Biochemist: The target is an actinomycete HIT domain-containing protein: MSDDWRTDRIGAALRGENPTVLRRLQAGFAVIGDVQFLPGYSVLLVDEAGVQRLSDLPRAKRLAFLSDMDRLGEAVERACRRLDPAFRRVNLEILGNTDPFLHAHVWPRFAWESPEAVGKPVWLYPPDRWRDERFRLGPEHDALREAIGSELDLLASTL

Our starting binder is an 84-residue miniprotein: MSSDESLRETAKLLAEIAKERVKSGRSSDNQIYMGYNDGDDGRYIVIYVFRKSGGKKPRARVYIFNSDDDDEFKDAEDEFDDLD

What is the site like?

Structural biologist: The target offers a strand from Arg88 to Ile94, helices bearing leucines and charged residues, and a stretch around Pro121 and Trp123. All structures and outcomes here are computed, with no experimental check.

Biochemist: Take valine in place of the binder's Ala15, valine in place of Asn30 and alanine in place of Gly35. Does this mutant retain less affinity than the start?

Structural biologist: No, it is predicted to hold far more, and becomes the parent for further swaps. The start has no reliable placement. Now Ala35, on the binder's first strand, forms a backbone hydrogen bond with target Ile94 and rests against Leu95. Val30 grazes target Val90 and Leu92, while helical Val15 makes no lasting contact. The swaps may stabilize the fold, but I cannot divide the credit.

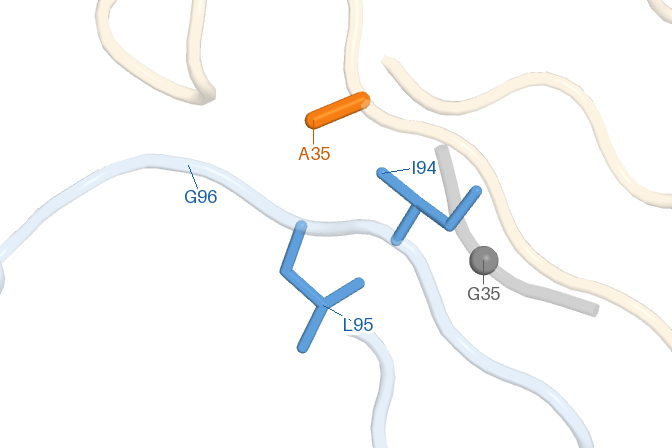
Alanine in place of Gly35 near target Ile94, Leu95 and Gly96, with the old binder overlaid on the new pose (old residue gray, new orange, target blue). Only one of the repeated predictions is pictured each time, with dashes for its possible hydrogen bonds; the text goes by what most predictions agree on, which may be fewer bonds.

Biochemist: How does methionine in place of Arg21, isoleucine in place of Tyr33 and glycine in place of Ala35 rank against the parent?

Structural biologist: Far below in predicted binding, with no dependable pose. The parent's Arg21, on its first helix, forms salt bridges with target Asp70 and Glu77, which neutral methionine cannot. Its strand residue Tyr33 lies against target Asn91, Glu93, Pro121 and Trp123, and pairs its backbone with Leu92 and Ile94. Any of the swaps could be responsible.

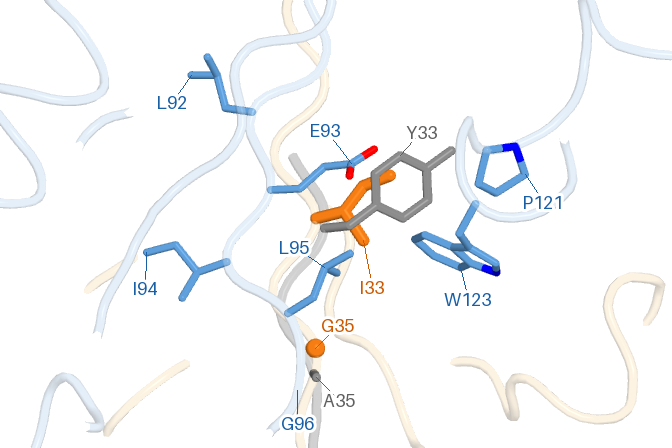
Isoleucine in place of Tyr33 and glycine in place of Ala35, near target Ile94, Pro121 and Trp123.

Biochemist: Would histidine in place of Arg26, with valine in place of Tyr33, outcompete the parent?

Structural biologist: No, it is predicted to lose badly, and its placement is uncertain. The binder's loop residue Arg26 pairs with target Glu74. Histidine is shorter and mostly neutral, and valine probably cannot fill the tyrosine's space.

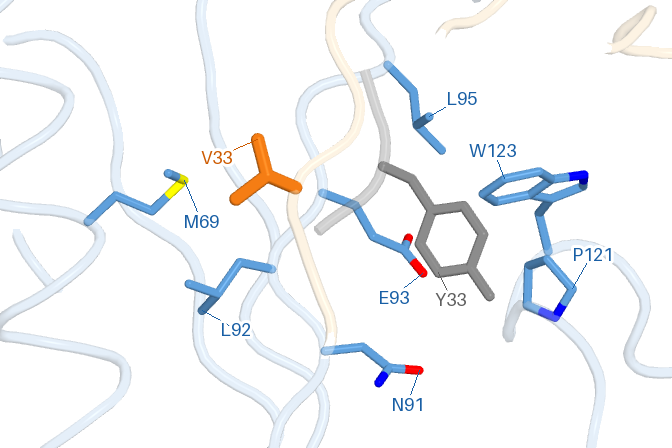
Valine in place of Tyr33, near target Asn91, Pro121 and Trp123.

Biochemist: Say whether it hurts or helps to put tyrosine in place of Arg21, histidine in place of Val30 and tryptophan in place of Tyr44.

Structural biologist: It hurts predicted binding greatly, leaving no trustworthy pose. Arg21's charge goes, and polar histidine replaces a valine beside hydrophobic target residues. Tyr44, on the binder's second strand, sits against target Leu95 and Trp123, where tryptophan might be too bulky.

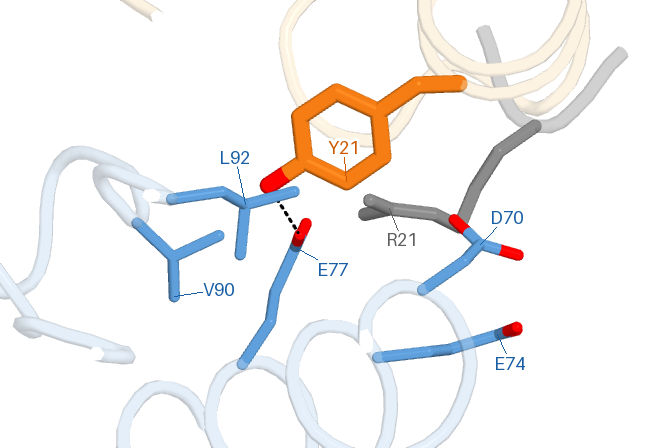
Tyrosine in place of Arg21, near target Asp70, Glu74 and Glu77.

Biochemist: Does phenylalanine in place of Arg21, with glutamate in place of Asp29, strengthen the binder's hold?

Structural biologist: No, modelled binding gets much weaker, with no settled pose. The binder's strand residue Asp29 forms a salt bridge with target Arg89. Glutamate keeps that charge, so I suspect the neutral ring facing target acids, though neither swap is isolated.

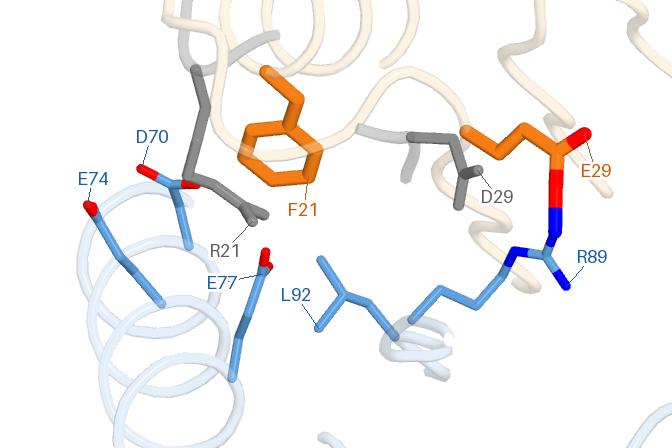
Phenylalanine in place of Arg21 and glutamate in place of Asp29, near target Asp70, Glu77 and Arg89.

Biochemist: Does the mutant with arginine in place of Ser24 retain less affinity than the parent?

Structural biologist: Yes, far less is predicted. This helical serine has no stable contact, while arginine forms salt bridges with target Asp70 and Glu74. But the binder shifts: its Arg26 loses target Glu74, and its Thr10 leaves target Leu66. The added charge may compete for partners already taken.

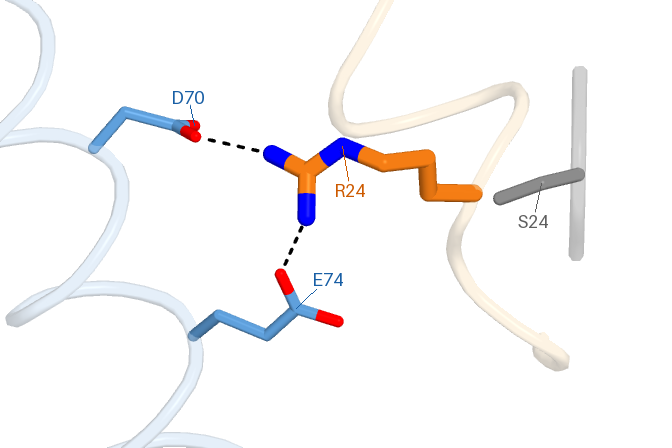
Arginine in place of Ser24, near target Asp70 and Glu74.

Biochemist: Where does alanine in place of Val15, with glycine in place of Ala35, rank?

Structural biologist: Far below the parent in computed binding. Position 15 still has no regular contact. Gly35 keeps the backbone bond to target Ile94 but loses Leu95, and its flexibility may loosen the strand. Val30, the only remaining change from the start, apparently suffices for a pose, while one or both reverted positions add more.

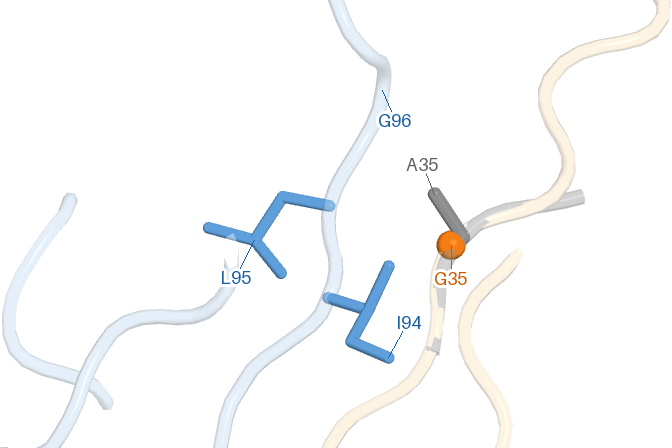
Glycine in place of Ala35, near target Ile94, Leu95 and Gly96.

Biochemist: Would aspartate in place of Arg26, glutamate in place of Gln31 and leucine in place of Met34 outcompete the parent?

Structural biologist: No, the mutant is expected to lose heavily and cannot be placed reliably. Aspartate reverses the charge that pairs with target Glu74, a plausible cause. On the binder's strand, Gln31 bonds through its backbone to target Leu92 and Met34 just brushes Ile94, so those contacts explain little.

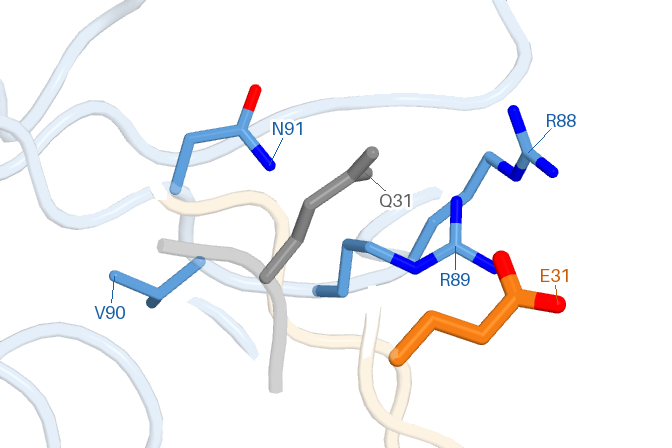
Glutamate in place of Gln31, near target Arg89 and Asn91, overlaid on the parent's pose.

Biochemist: Say whether leucine in place of Met34, with tryptophan in place of Phe73, hurts or helps.

Structural biologist: It helps predicted binding, and this mutant becomes the parent. Leu34 nestles against target Ile94, which methionine only brushed. In a binder loop, Phe73 touches target Lys120 and Pro121, whereas the broader tryptophan covers Pro121 and Trp123. The binder's Gln31 also gains a backbone bond to target Val90. Closer hydrophobic fit at either position may explain the gain.

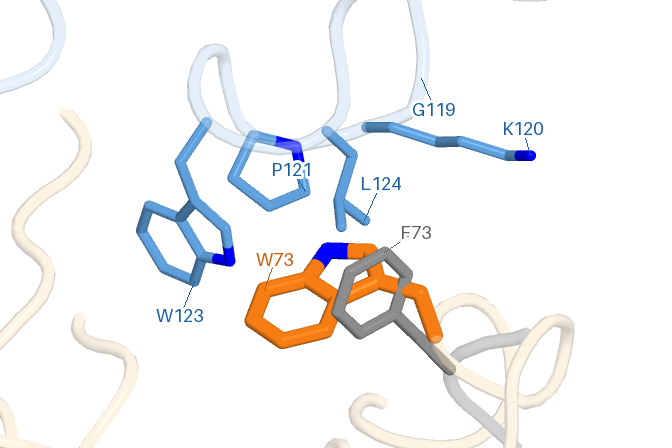
Tryptophan in place of Phe73, near target Lys120, Pro121 and Trp123.

Biochemist: Does aspartate in place of Arg26, tyrosine in place of Ile32 and asparagine in place of Tyr33 strengthen binding?

Structural biologist: No, predicted binding gets far weaker and the pose moves. Asp26 sits near target Glu74, like charge against like. Tyr32 keeps isoleucine's contact with target Leu92 and adds a hydrogen bond to Asp70, but Asn33 loses all the ring's packing and the backbone bond to target Ile94.

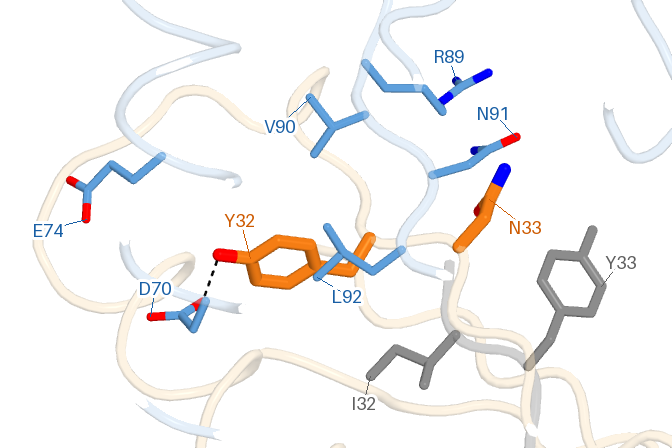
Asparagine in place of Tyr33 and tyrosine in place of Ile32, near target Asp70, Asn91 and Leu92, with the parent overlaid on the new pose.

Biochemist: With glutamine in place of Arg21 and phenylalanine in place of Leu34, is less affinity retained?

Structural biologist: Yes, much less is predicted, and no clear pose emerges. Glutamine is polar but cannot form salt bridges with target Asp70 and Glu77, and phenylalanine may crowd target Ile94.

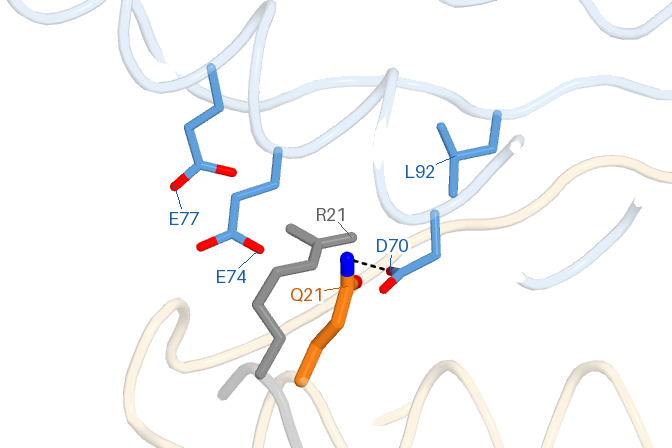
Glutamine in place of Arg21, near target Asp70, Glu74 and Glu77.

Biochemist: How should aspartate in place of Ser27 be ranked?

Structural biologist: Far below the parent in modelled binding, without a reliable pose. This loop serine hydrogen-bonds to target Glu77. Aspartate probably turns that attraction into repulsion, and here the swap acts alone.

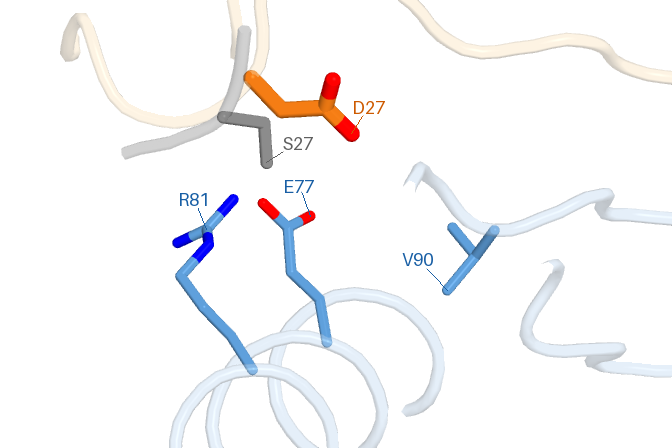
Aspartate in place of Ser27, near target Glu77 and Arg81.

Biochemist: Would phenylalanine in place of Ile17, isoleucine in place of Ser28 and valine in place of Ile32 outcompete the parent?

Structural biologist: No, it is predicted to lose by far, with its placement unresolved. Helical Ile17 fits against target Leu66 and Asp70, where a ring may be too large. Loop residue Ser28 only skims target Glu77, and a smaller Val32 might leave a gap at target Leu92.

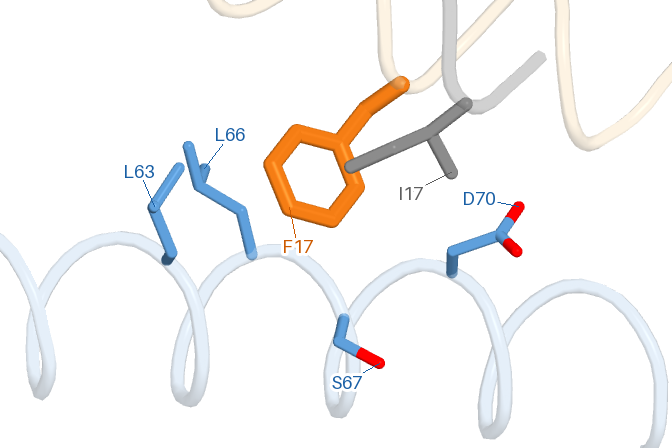
Phenylalanine in place of Ile17, near target Leu63, Leu66 and Asp70.

Biochemist: Does serine in place of Gly25, asparagine in place of Tyr33 and serine in place of Ala35 hurt or help?

Structural biologist: It hurts severely in the predictions, and no firm pose remains. Gly25 has no consistent contact, though it may help the binder's loop turn. The other swaps put small polar groups where the parent meets target Trp123 and Leu95, probably a poor match.

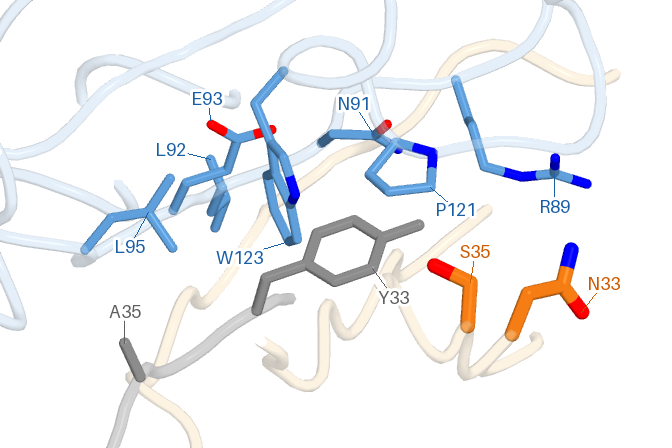
Asparagine in place of Tyr33 and serine in place of Ala35, near target Leu95 and Trp123, overlaid on the parent's pose.

Biochemist: Does leucine in place of Arg21, with valine in place of Leu34, strengthen the hold?

Structural biologist: No, expected binding is far weaker and the pose indeterminate. Leucine offers the target's acids no charge, and valine may fall short of target Ile94. Every replacement of Arg21 so far fares badly, though always alongside other swaps.

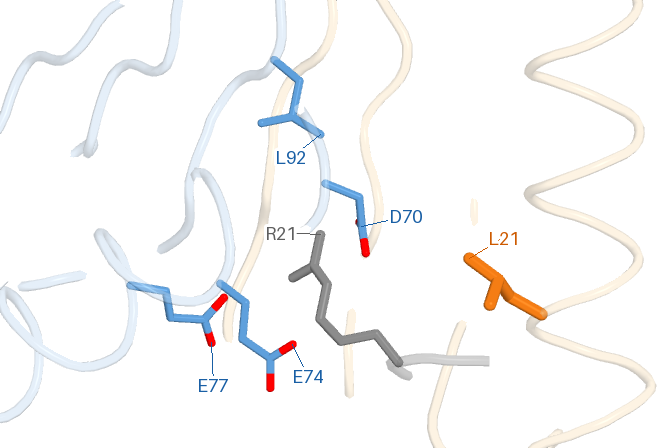
Leucine in place of Arg21, near target Asp70, Glu74 and Glu77, overlaid on the parent's pose.

Biochemist: Does the mutant with valine in place of Ser6 retain less affinity?

Structural biologist: No, it is predicted to hold more, and becomes the parent. Early in the binder's first helix, serine merely skims target Ser55 and Arg62. Valine presses against both and reaches Leu54, probably anchoring that end. The binder's Thr10 also gains target Leu54 and its Glu9 pairs with target Arg62, although its Ile17 leaves target Leu66.

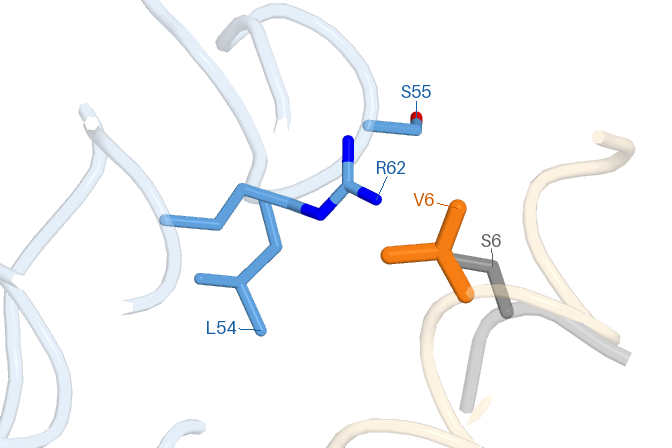
Valine in place of Ser6, near target Leu54, Ser55 and Arg62.

Biochemist: How does aspartate in place of Ser27, phenylalanine in place of Tyr33 and glutamine in place of Asn37 rank?

Structural biologist: Far below the parent in predicted binding, with no convincing pose. Asp27, replacing the partner of target Glu77, could suffice, given its effect alone. That obscures any effect of removing Tyr33's hydroxyl or changing Asn37, a loop residue without persistent contacts.

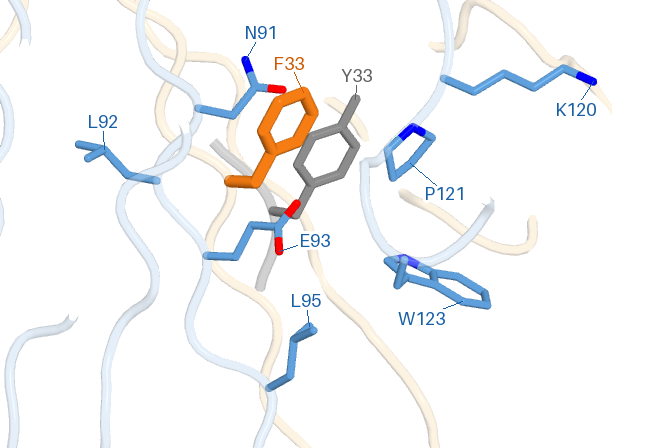
Phenylalanine in place of Tyr33, near target Glu93, Pro121 and Trp123.

Biochemist: Would isoleucine in place of Thr10, with phenylalanine in place of Tyr33, outcompete the parent?

Structural biologist: No, it is predicted to lose by a wide margin. Phe33 keeps the tyrosine's contacts, so they reveal no cost there. Ile10 keeps target Leu54 but trades Leu66 for Arg62, while the binder's Val6 loses target Leu54 and Arg62, and its Leu13 loses target Leu66. The larger residue may unseat the helix, though the missing hydroxyl at 33 could matter too.

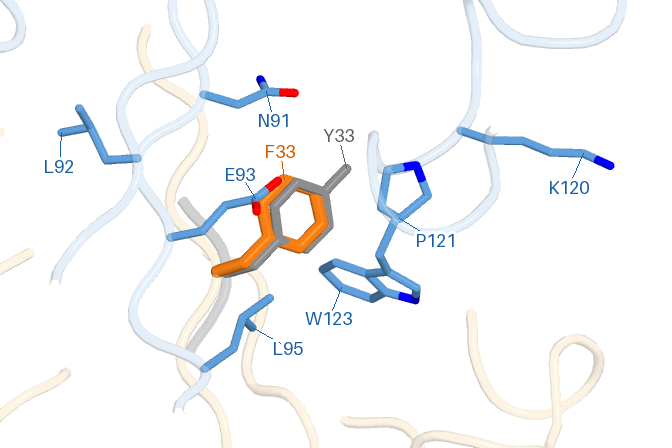
Phenylalanine in place of Tyr33, near target Asn91, Glu93, Pro121 and Trp123.

Biochemist: Which design is best overall?

Structural biologist: The one carrying Val6, Val15, Val30, Leu34, Ala35 and Trp73, predicted to bind far better than the start, with a confidently modelled interface: MSSDEVLRETAKLLVEIAKERVKSGRSSDVQIYLAYNDGDDGRYIVIYVFRKSGGKKPRARVYIFNSDDDDEWKDAEDEFDDLD

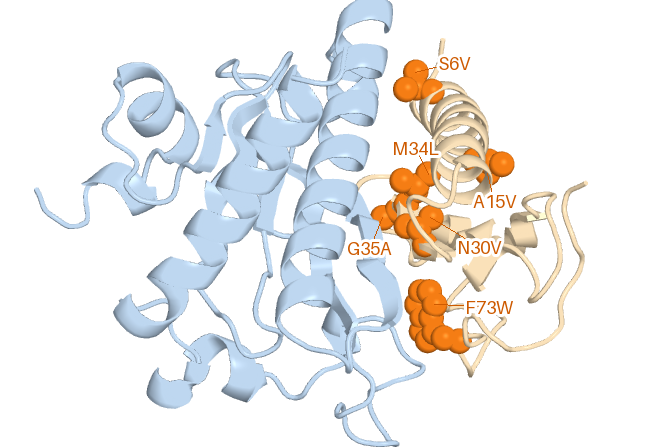
The final complex, with the target pale blue, the binder pale orange and side chains that differ from the start as orange spheres.

Biochemist: So what does this target want from a binder?

Structural biologist: The predictions favor a strand whose backbone, at binder positions 31, 33 and 35, pairs with target Val90, Leu92 and Ile94. Val30, Ile32, Leu34 and Ala35 supply hydrophobic contacts along it, and the binder's rings Tyr33, Tyr44 and Trp73 gather around target Trp123. Its helix fits Val6, Thr10, Leu13 and Leu14 against the target surface around Leu54 and Leu66.

They also favor complementary polar groups: binder Arg21, Arg26 and Ser27 facing target Asp70, Glu74 and Glu77, and binder Glu9, Asp29, Asp38 and Glu77 facing target arginines.

They disfavor aspartate at binder position 27 and an extra arginine at 24. On less certain evidence from combined swaps, avoid losing Arg21 or Arg26, replacing Tyr33, putting glycine at 35, or enlarging positions 10 and 17.